Nanobody substitutions against Smittium culicis N-acetyltransferase 9

Target, N-acetyltransferase 9 from Smittium culicis (possibly a single domain): MIGDVNLYINDDYNPKRAEIEVMIADNKFRGQGIAQEALELMMKFSVTKIGITTFYGRILEKNAASIGLFKKLGFIQTERSEFFKQVTLELQLDDDNVEEYKNAYNLVKVQNYA

Starting nanobody, numbered sequentially along the chain: QVQLVESGGGLVQAGGSLRLSCAASGSISSDDLMGWYRQAPGKQRELVATILGPIVKIYADSVKGRFTISRDNAKNTVYLQMNSLKPEDTAVYYCRHQSRSGDSGDQYWGQGTQVTVSS

All structures and binding changes here came from computational prediction, not from measurement.

1. Against the target, L52->T made for a much worse predicted binder than the starting nanobody, which remained the template. Binder L52, in CDR2, had packed against L41 and F45 on a target helix. The candidate could not be placed with confidence, so its contacts were unknown. Threonine is shorter and more polar than leucine and probably covered this hydrophobic patch poorly.

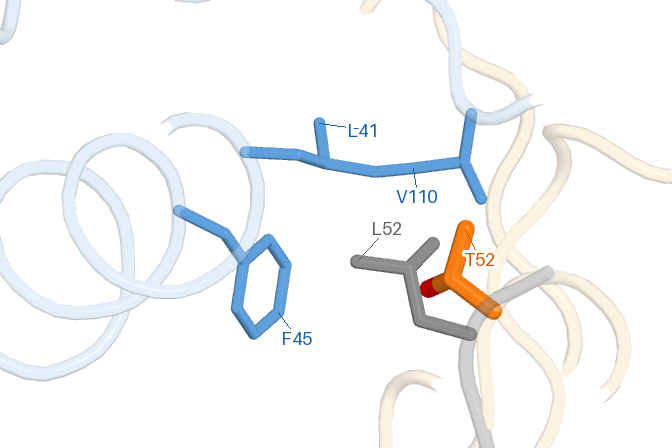
L52->T beside target L41, F45 and V110, with the old side chain gray, the new one orange and target residues blue. Only one of the repeated predictions is pictured each time, with dashes for its possible hydrogen bonds; the description keeps to bonds found in a majority of the models.

2. Taken as a pair, I58->L + Y59->V appeared to strongly disfavor predicted binding. In the template's CDR2, I58 sat among target L7, I9, F45 and I50, while Y59 lay against target N6 and Y8 and made backbone hydrogen bonds with L7 and I9. No reliable pose emerged. Leucine branches differently from isoleucine and valine lacks tyrosine's ring, so either could have spoiled the fit.

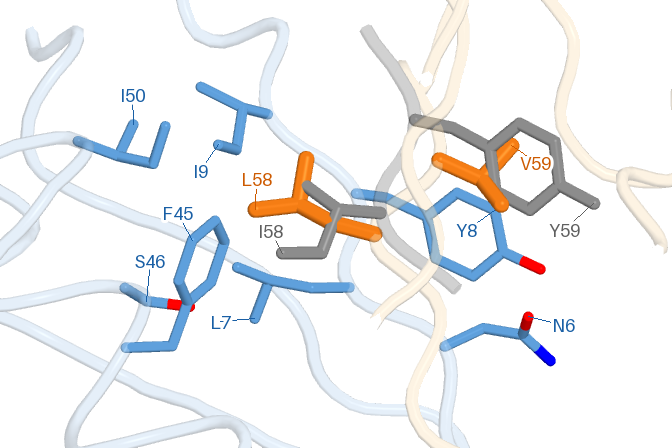
I58->L + Y59->V with target N6, L7, Y8, I9, F45 and I50.

3. Given K57->T, the candidate was expected to fall short of the template in binding. CDR2 residue K57 had formed a salt bridge with target D4 and backbone hydrogen bonds with V5 and L7, pairing with the target's strand. Threonine suits strands but carries no charge. Losing the salt bridge was a plausible cause, though the candidate's pose was too uncertain to confirm it.

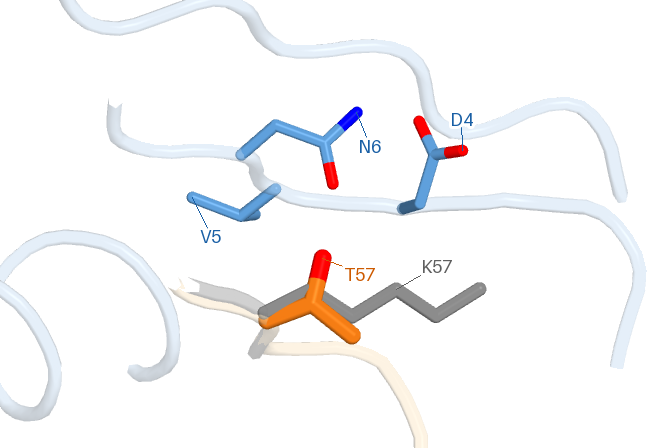
K57->T with target D4, V5 and N6.

4. D31->E + V56->I + R100->L made for an essentially unchanged predicted binder and was not kept. In CDR2, the larger I56 retained valine's contacts with target A38 and M42 and added L41. In CDR3, R100 had only grazed target L41, Y105, V108 and K109, whereas L100 rested on V110. CDR1 position 31 went from no stable contact to brushing target V110 and Q111. The extra packing brought no net gain.

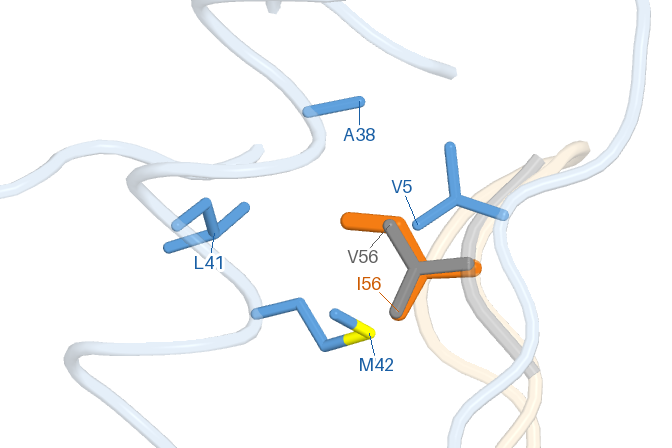
V56->I with target V5, A38, L41 and M42.

5. Taken together, D31->K + G53->R + I58->F appeared to strongly disfavor binding in the prediction, and no dependable pose was found. Binder D31 and G53 had made no lasting target contacts, while I58 filled the hydrophobic pocket between the target's strand and helix. A phenyl ring may have fitted that pocket badly, but the two new positive charges or the loss of a flexible glycine could also have mattered.

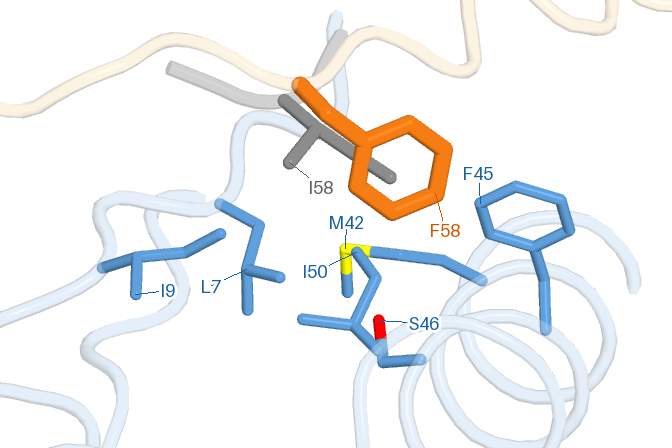
I58->F with target L7, I9, M42, F45 and I50.

6. Given V56->I + R100->A, the candidate was expected to roughly equal the template, which stayed in place. I56 again added target L41 to its contacts. A100 packed against target Y113 and hydrogen-bonded to K109 through its backbone, while binder I55 lost its packing with target V5. The long, charged side chain of R100 seemed dispensable in this setting.

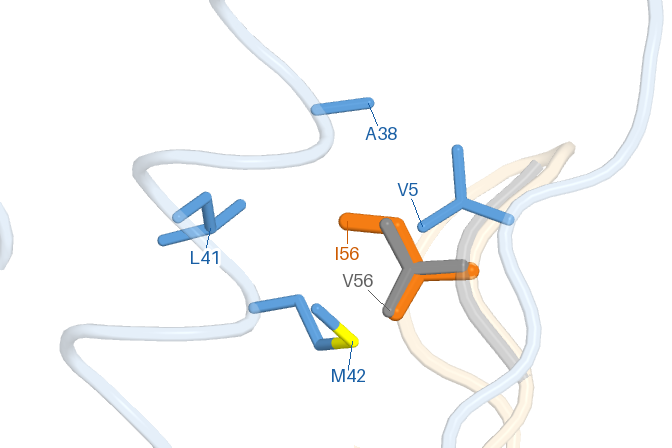
V56->I beside target V5, A38, L41 and M42.

7. Against the target, S104->D made for a better predicted binder, and it became the template. Neither serine nor aspartate at this CDR3 position held a steady contact with the target, so direct contacts did not explain the gain. The negative charge may have complemented the target's lysines from a distance or altered the loop's shape.

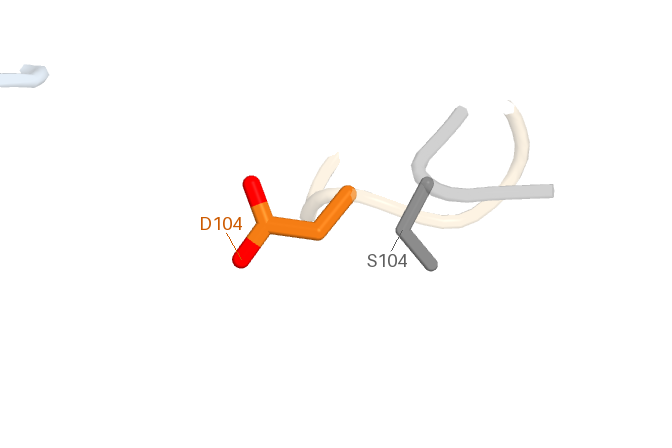
S104->D, with no target residue near enough to be drawn.

8. Taken on its own, S101->Y appeared to be binding-neutral in the model and was set aside. CDR3 residue S101 had no consistent partner, and tyrosine reached far enough to lie against target Y105. That one aromatic contact apparently added too little to matter.

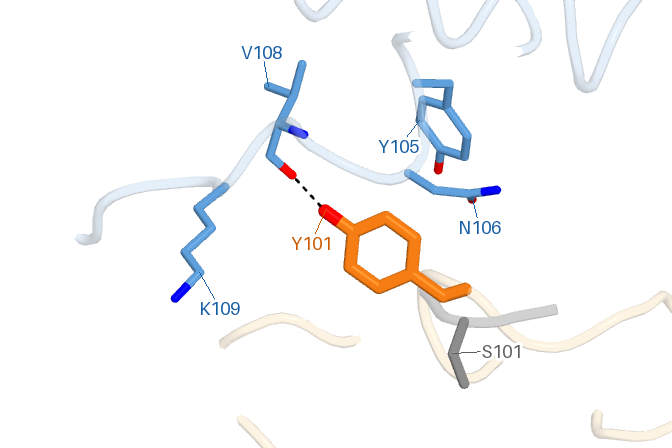
S101->Y with target Y105, N106, V108 and K109.

9. Given L52->I + K57->Y + I58->A, the candidate was expected to fall far short of the template. I52 kept target L41 and F45 but lost V110, which L52 touched in this template. Y57 preserved the backbone pairing but gave up the salt bridge with target D4. A58 reached only target L7, leaving I9, F45 and I50 uncovered. Binder P54, I55 and R100 each lost a contact too. The emptied pocket and missing charge were likely costs, though neither was isolated.

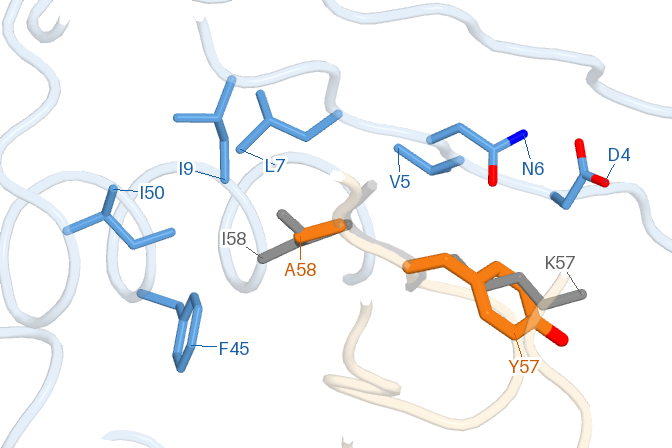
K57->Y + I58->A with target D4, V5, L7, I9, F45 and I50.

10. P54->N + I58->D + Y59->L made for a far worse predicted binder, with no trustworthy pose. CDR2 residue P54 had rested against target N112 and Y113, and asparagine removed its rigid ring, while L59 removed the aromatic ring beside target Y8. D58 was the most suspect on chemical grounds, because burying a charge among target L7, I9, F45 and I50 would be costly.

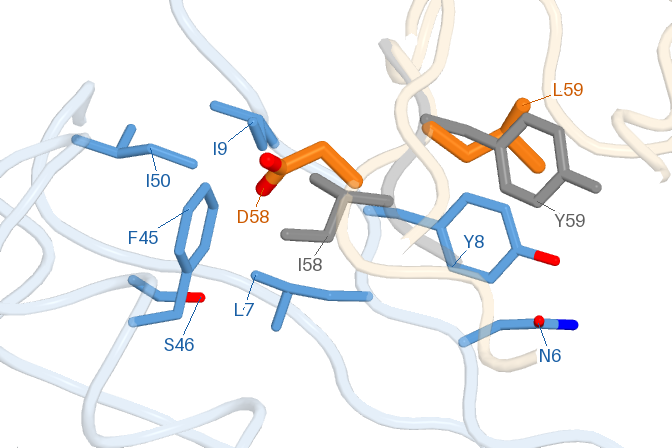
I58->D + Y59->L, superposed on the template's pose, with target N6, L7, Y8, I9, F45 and I50.

11. In combination, L33->S + I58->F + Y59->L appeared to strongly disfavor modelled binding. CDR1 position 33 still touched target F45, now with a small polar side chain, and L59 kept tyrosine's partners and backbone bonds. F58 retained target L7, F45 and I50 but traded I9 for M42, and binder P54 lost target Y113. With so much contact preserved, the drop may have reflected a poorer fit of the side chains.

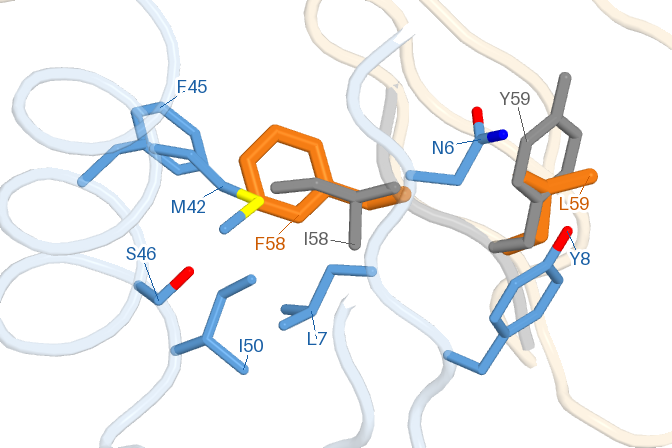
I58->F + Y59->L with target N6, L7, Y8, M42, F45 and I50.

12. Given G102->S, the candidate was expected to match the template in binding, and it was not adopted. Glycine at this CDR3 position had skimmed target K49, and serine skimmed N106 instead. One marginal contact replaced another, suggesting that a small side chain was tolerated.

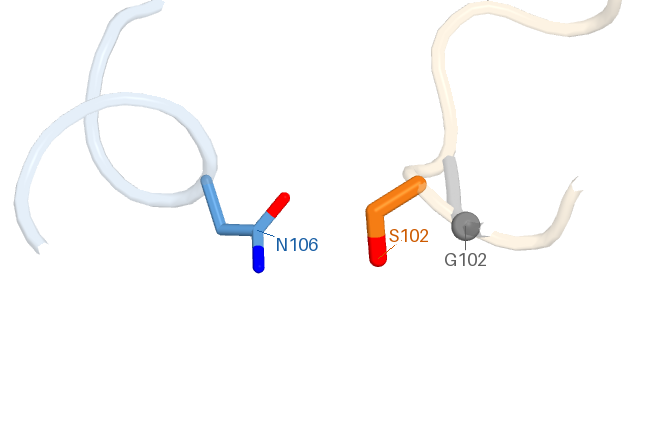
G102->S with target N106.

13. Against the target, P54->V + K57->R + R100->K made for a worse predicted binder. R57 kept both the salt bridge with target D4 and the strand pairing, but V54 lost proline's contacts with target N112 and Y113. R100 had hydrogen-bonded to the backbone of target Y105 and V108, whereas K100 held only Y105, through its own backbone. The visible losses lay at 54 and 100, although the arginine at 57 could not be cleared.

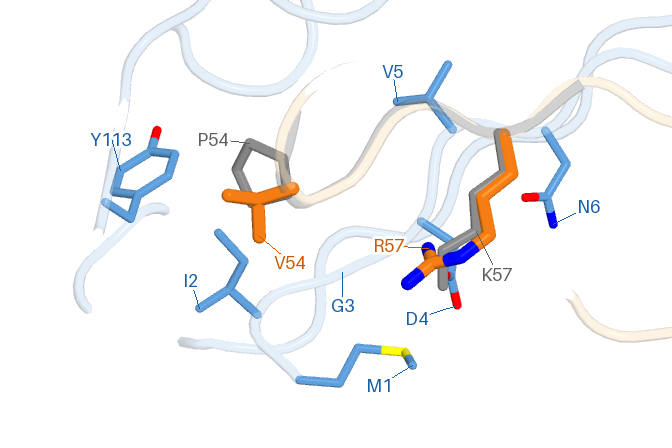
P54->V + K57->R with target D4, V5, N6 and Y113.

14. Taken on its own, L33->F appeared to disfavor predicted binding. Leucine had touched only target F45, and phenylalanine added L41 and Y105. Binder L47 also gained target I9, but binder R100 lost its bond to the backbone of target V108, and binder R96 came close to the like-charged target K49. The bulkier ring may have displaced its neighbors at a cost greater than its added packing.

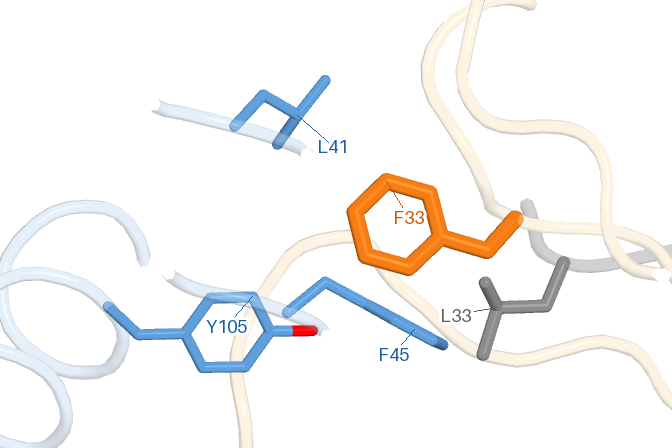
L33->F with target L41, F45 and Y105.

15. Given R100->L + S101->Y + Q107->A, the candidate was expected to surpass the template in binding, and it replaced it. Y101 now lay along target Y105, V108, K109 and N112, and L100 made a backbone hydrogen bond to Y105 in place of arginine's bonds. Binder D103 gained a salt bridge with target K109, while binder P54 lost target Y113. Position 107 made no steady contact before or after. Since S101->Y alone had been neutral, the other substitutions may have helped CDR3 seat the tyrosine more fully.

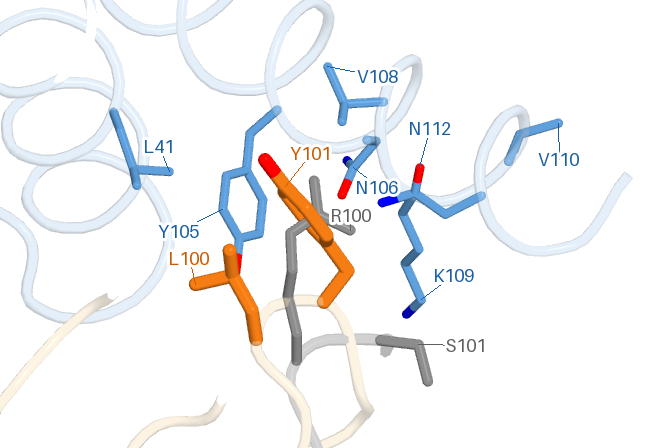
R100->L + S101->Y with target L41, Y105, V108, K109 and N112.

16. L33->V + V56->I made for a better predicted binder, and both were carried into the template. The smaller V33 still packed against target F45, and I56 added L41 to A38 and M42. Binder L52 released target L41, and framework residue K64 gained a salt bridge with target E21. V56->I had appeared in two neutral candidates, so the gain may have depended on V33 or the altered CDR3. Neither substitution was tested alone.

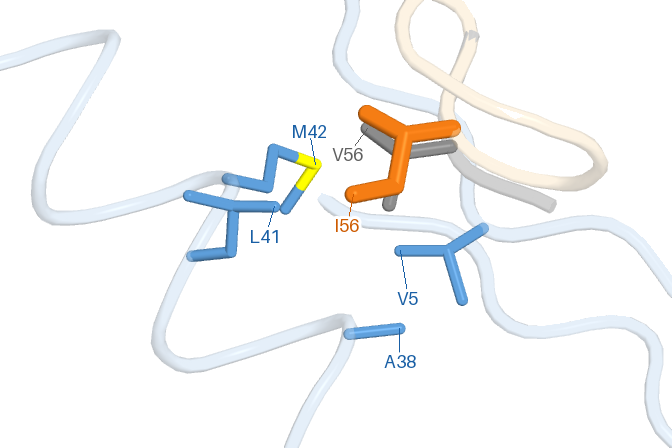
V56->I against target V5, A38, L41 and M42.

17. By itself, G102->L appeared to disfavor computed binding. In this template, G102 made a backbone hydrogen bond to target K49, whereas leucine only brushed K49 and K109. Serine had been tolerated earlier, so leucine's bulk or hydrophobicity between two lysines was a likelier problem than the loss of glycine itself.

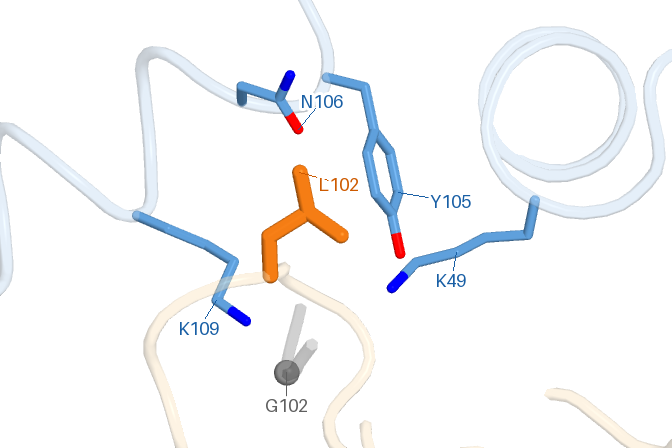
G102->L with target K49, Y105, N106 and K109.

18. Given Q98->E, the candidate was expected to bind about as well as the template, which was retained. At this CDR3 position, glutamate turned a faint contact with target K49 into a salt bridge. Binder Y101 gained target L41 and took over the backbone bond to Y105 from L100. The new ion pair may have only repaid the cost of shedding water from its charges.

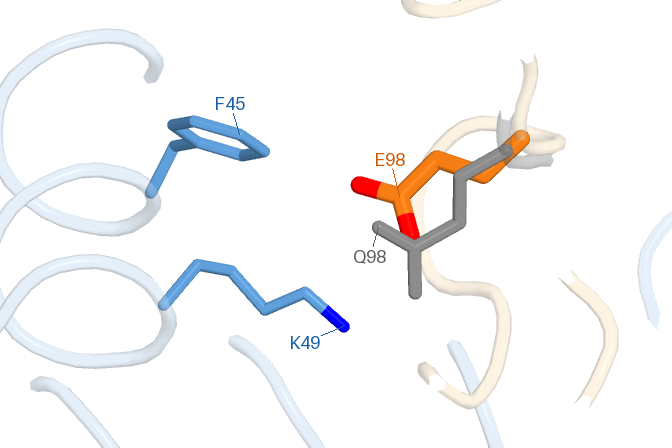
Q98->E with target F45 and K49.

19. Against the target, I55->L + I56->P + Y59->W made for a worse predicted binder and was dropped. L55 lost isoleucine's packing with target G3 and its backbone hydrogen bond with V5, and P56 no longer reached target L41. W59 kept the strand pairing and target Y8, and added packing and a hydrogen bond with N6. Those gains apparently did not offset the fraying at the start of the paired strand, which proline's constrained backbone may have encouraged.

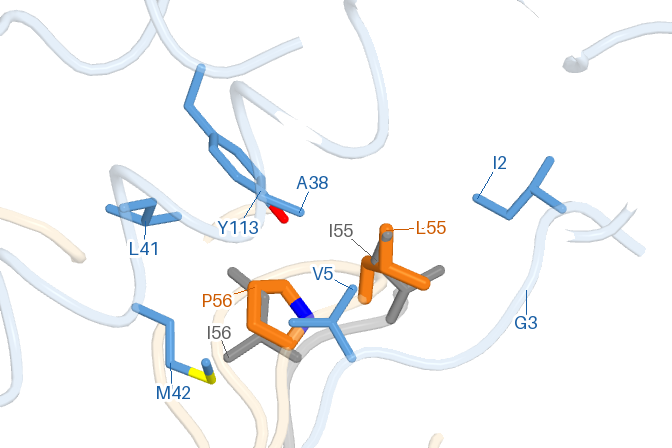
I55->L + I56->P with target G3, V5, A38, L41 and M42.

The best design overall was candidate 16, carrying L33->V + V56->I + R100->L + S101->Y + S104->D + Q107->A. It was predicted to bind far better than the starting nanobody, with a confidently modelled interface in which binder D104 now formed a salt bridge with target K49.

Final nanobody: QVQLVESGGGLVQAGGSLRLSCAASGSISSDDVMGWYRQAPGKQRELVATILGPIIKIYADSVKGRFTISRDNAKNTVYLQMNSLKPEDTAVYYCRHQSLYGDDGDAYWGQGTQVTVSS

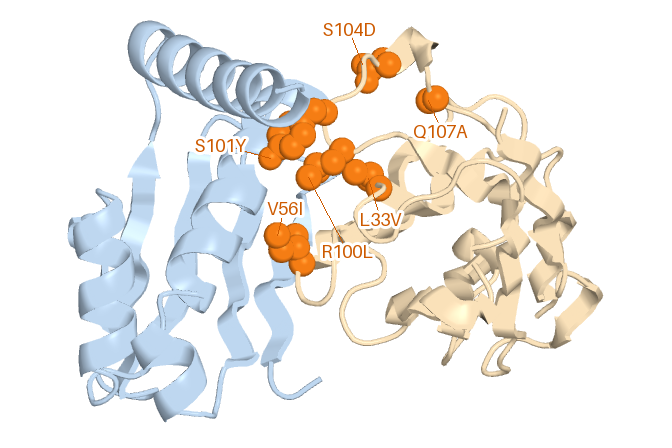
The whole final complex, with the target pale blue, the binder pale orange and side chains that differ from the start as orange spheres.

The predictions favored a binder whose CDR2 paired with the target's strand, with backbone bonds from I55, K57, Y59 and framework D61 to target V5, L7 and I9. Hydrophobic side chains covered the adjoining surface: isoleucine at 58 in the pocket of target L7, I9, F45 and I50, isoleucine at 56 over A38, L41 and M42, and leucine at 52 and a compact valine at 33 against F45. Tyrosine at 59 lay on target Y8. Complementary charges lined the edges, with binder K57 facing target D4, K64 facing E19 and E21, and D103 and D104 facing K109 and K49. In CDR3, the predictions favored leucine at 100 together with tyrosine at 101 against the target's Y105 to K109 stretch, and a small residue at 102.

They disfavored threonine at 52 or 57, phenylalanine at 33 and leucine at 102. Every candidate that replaced I58 was predicted to be far worse, and those replacing P54, I55 or Y59 also lost ground, although these positions were only ever changed alongside others. An added contact or salt bridge did not by itself guarantee better predicted binding.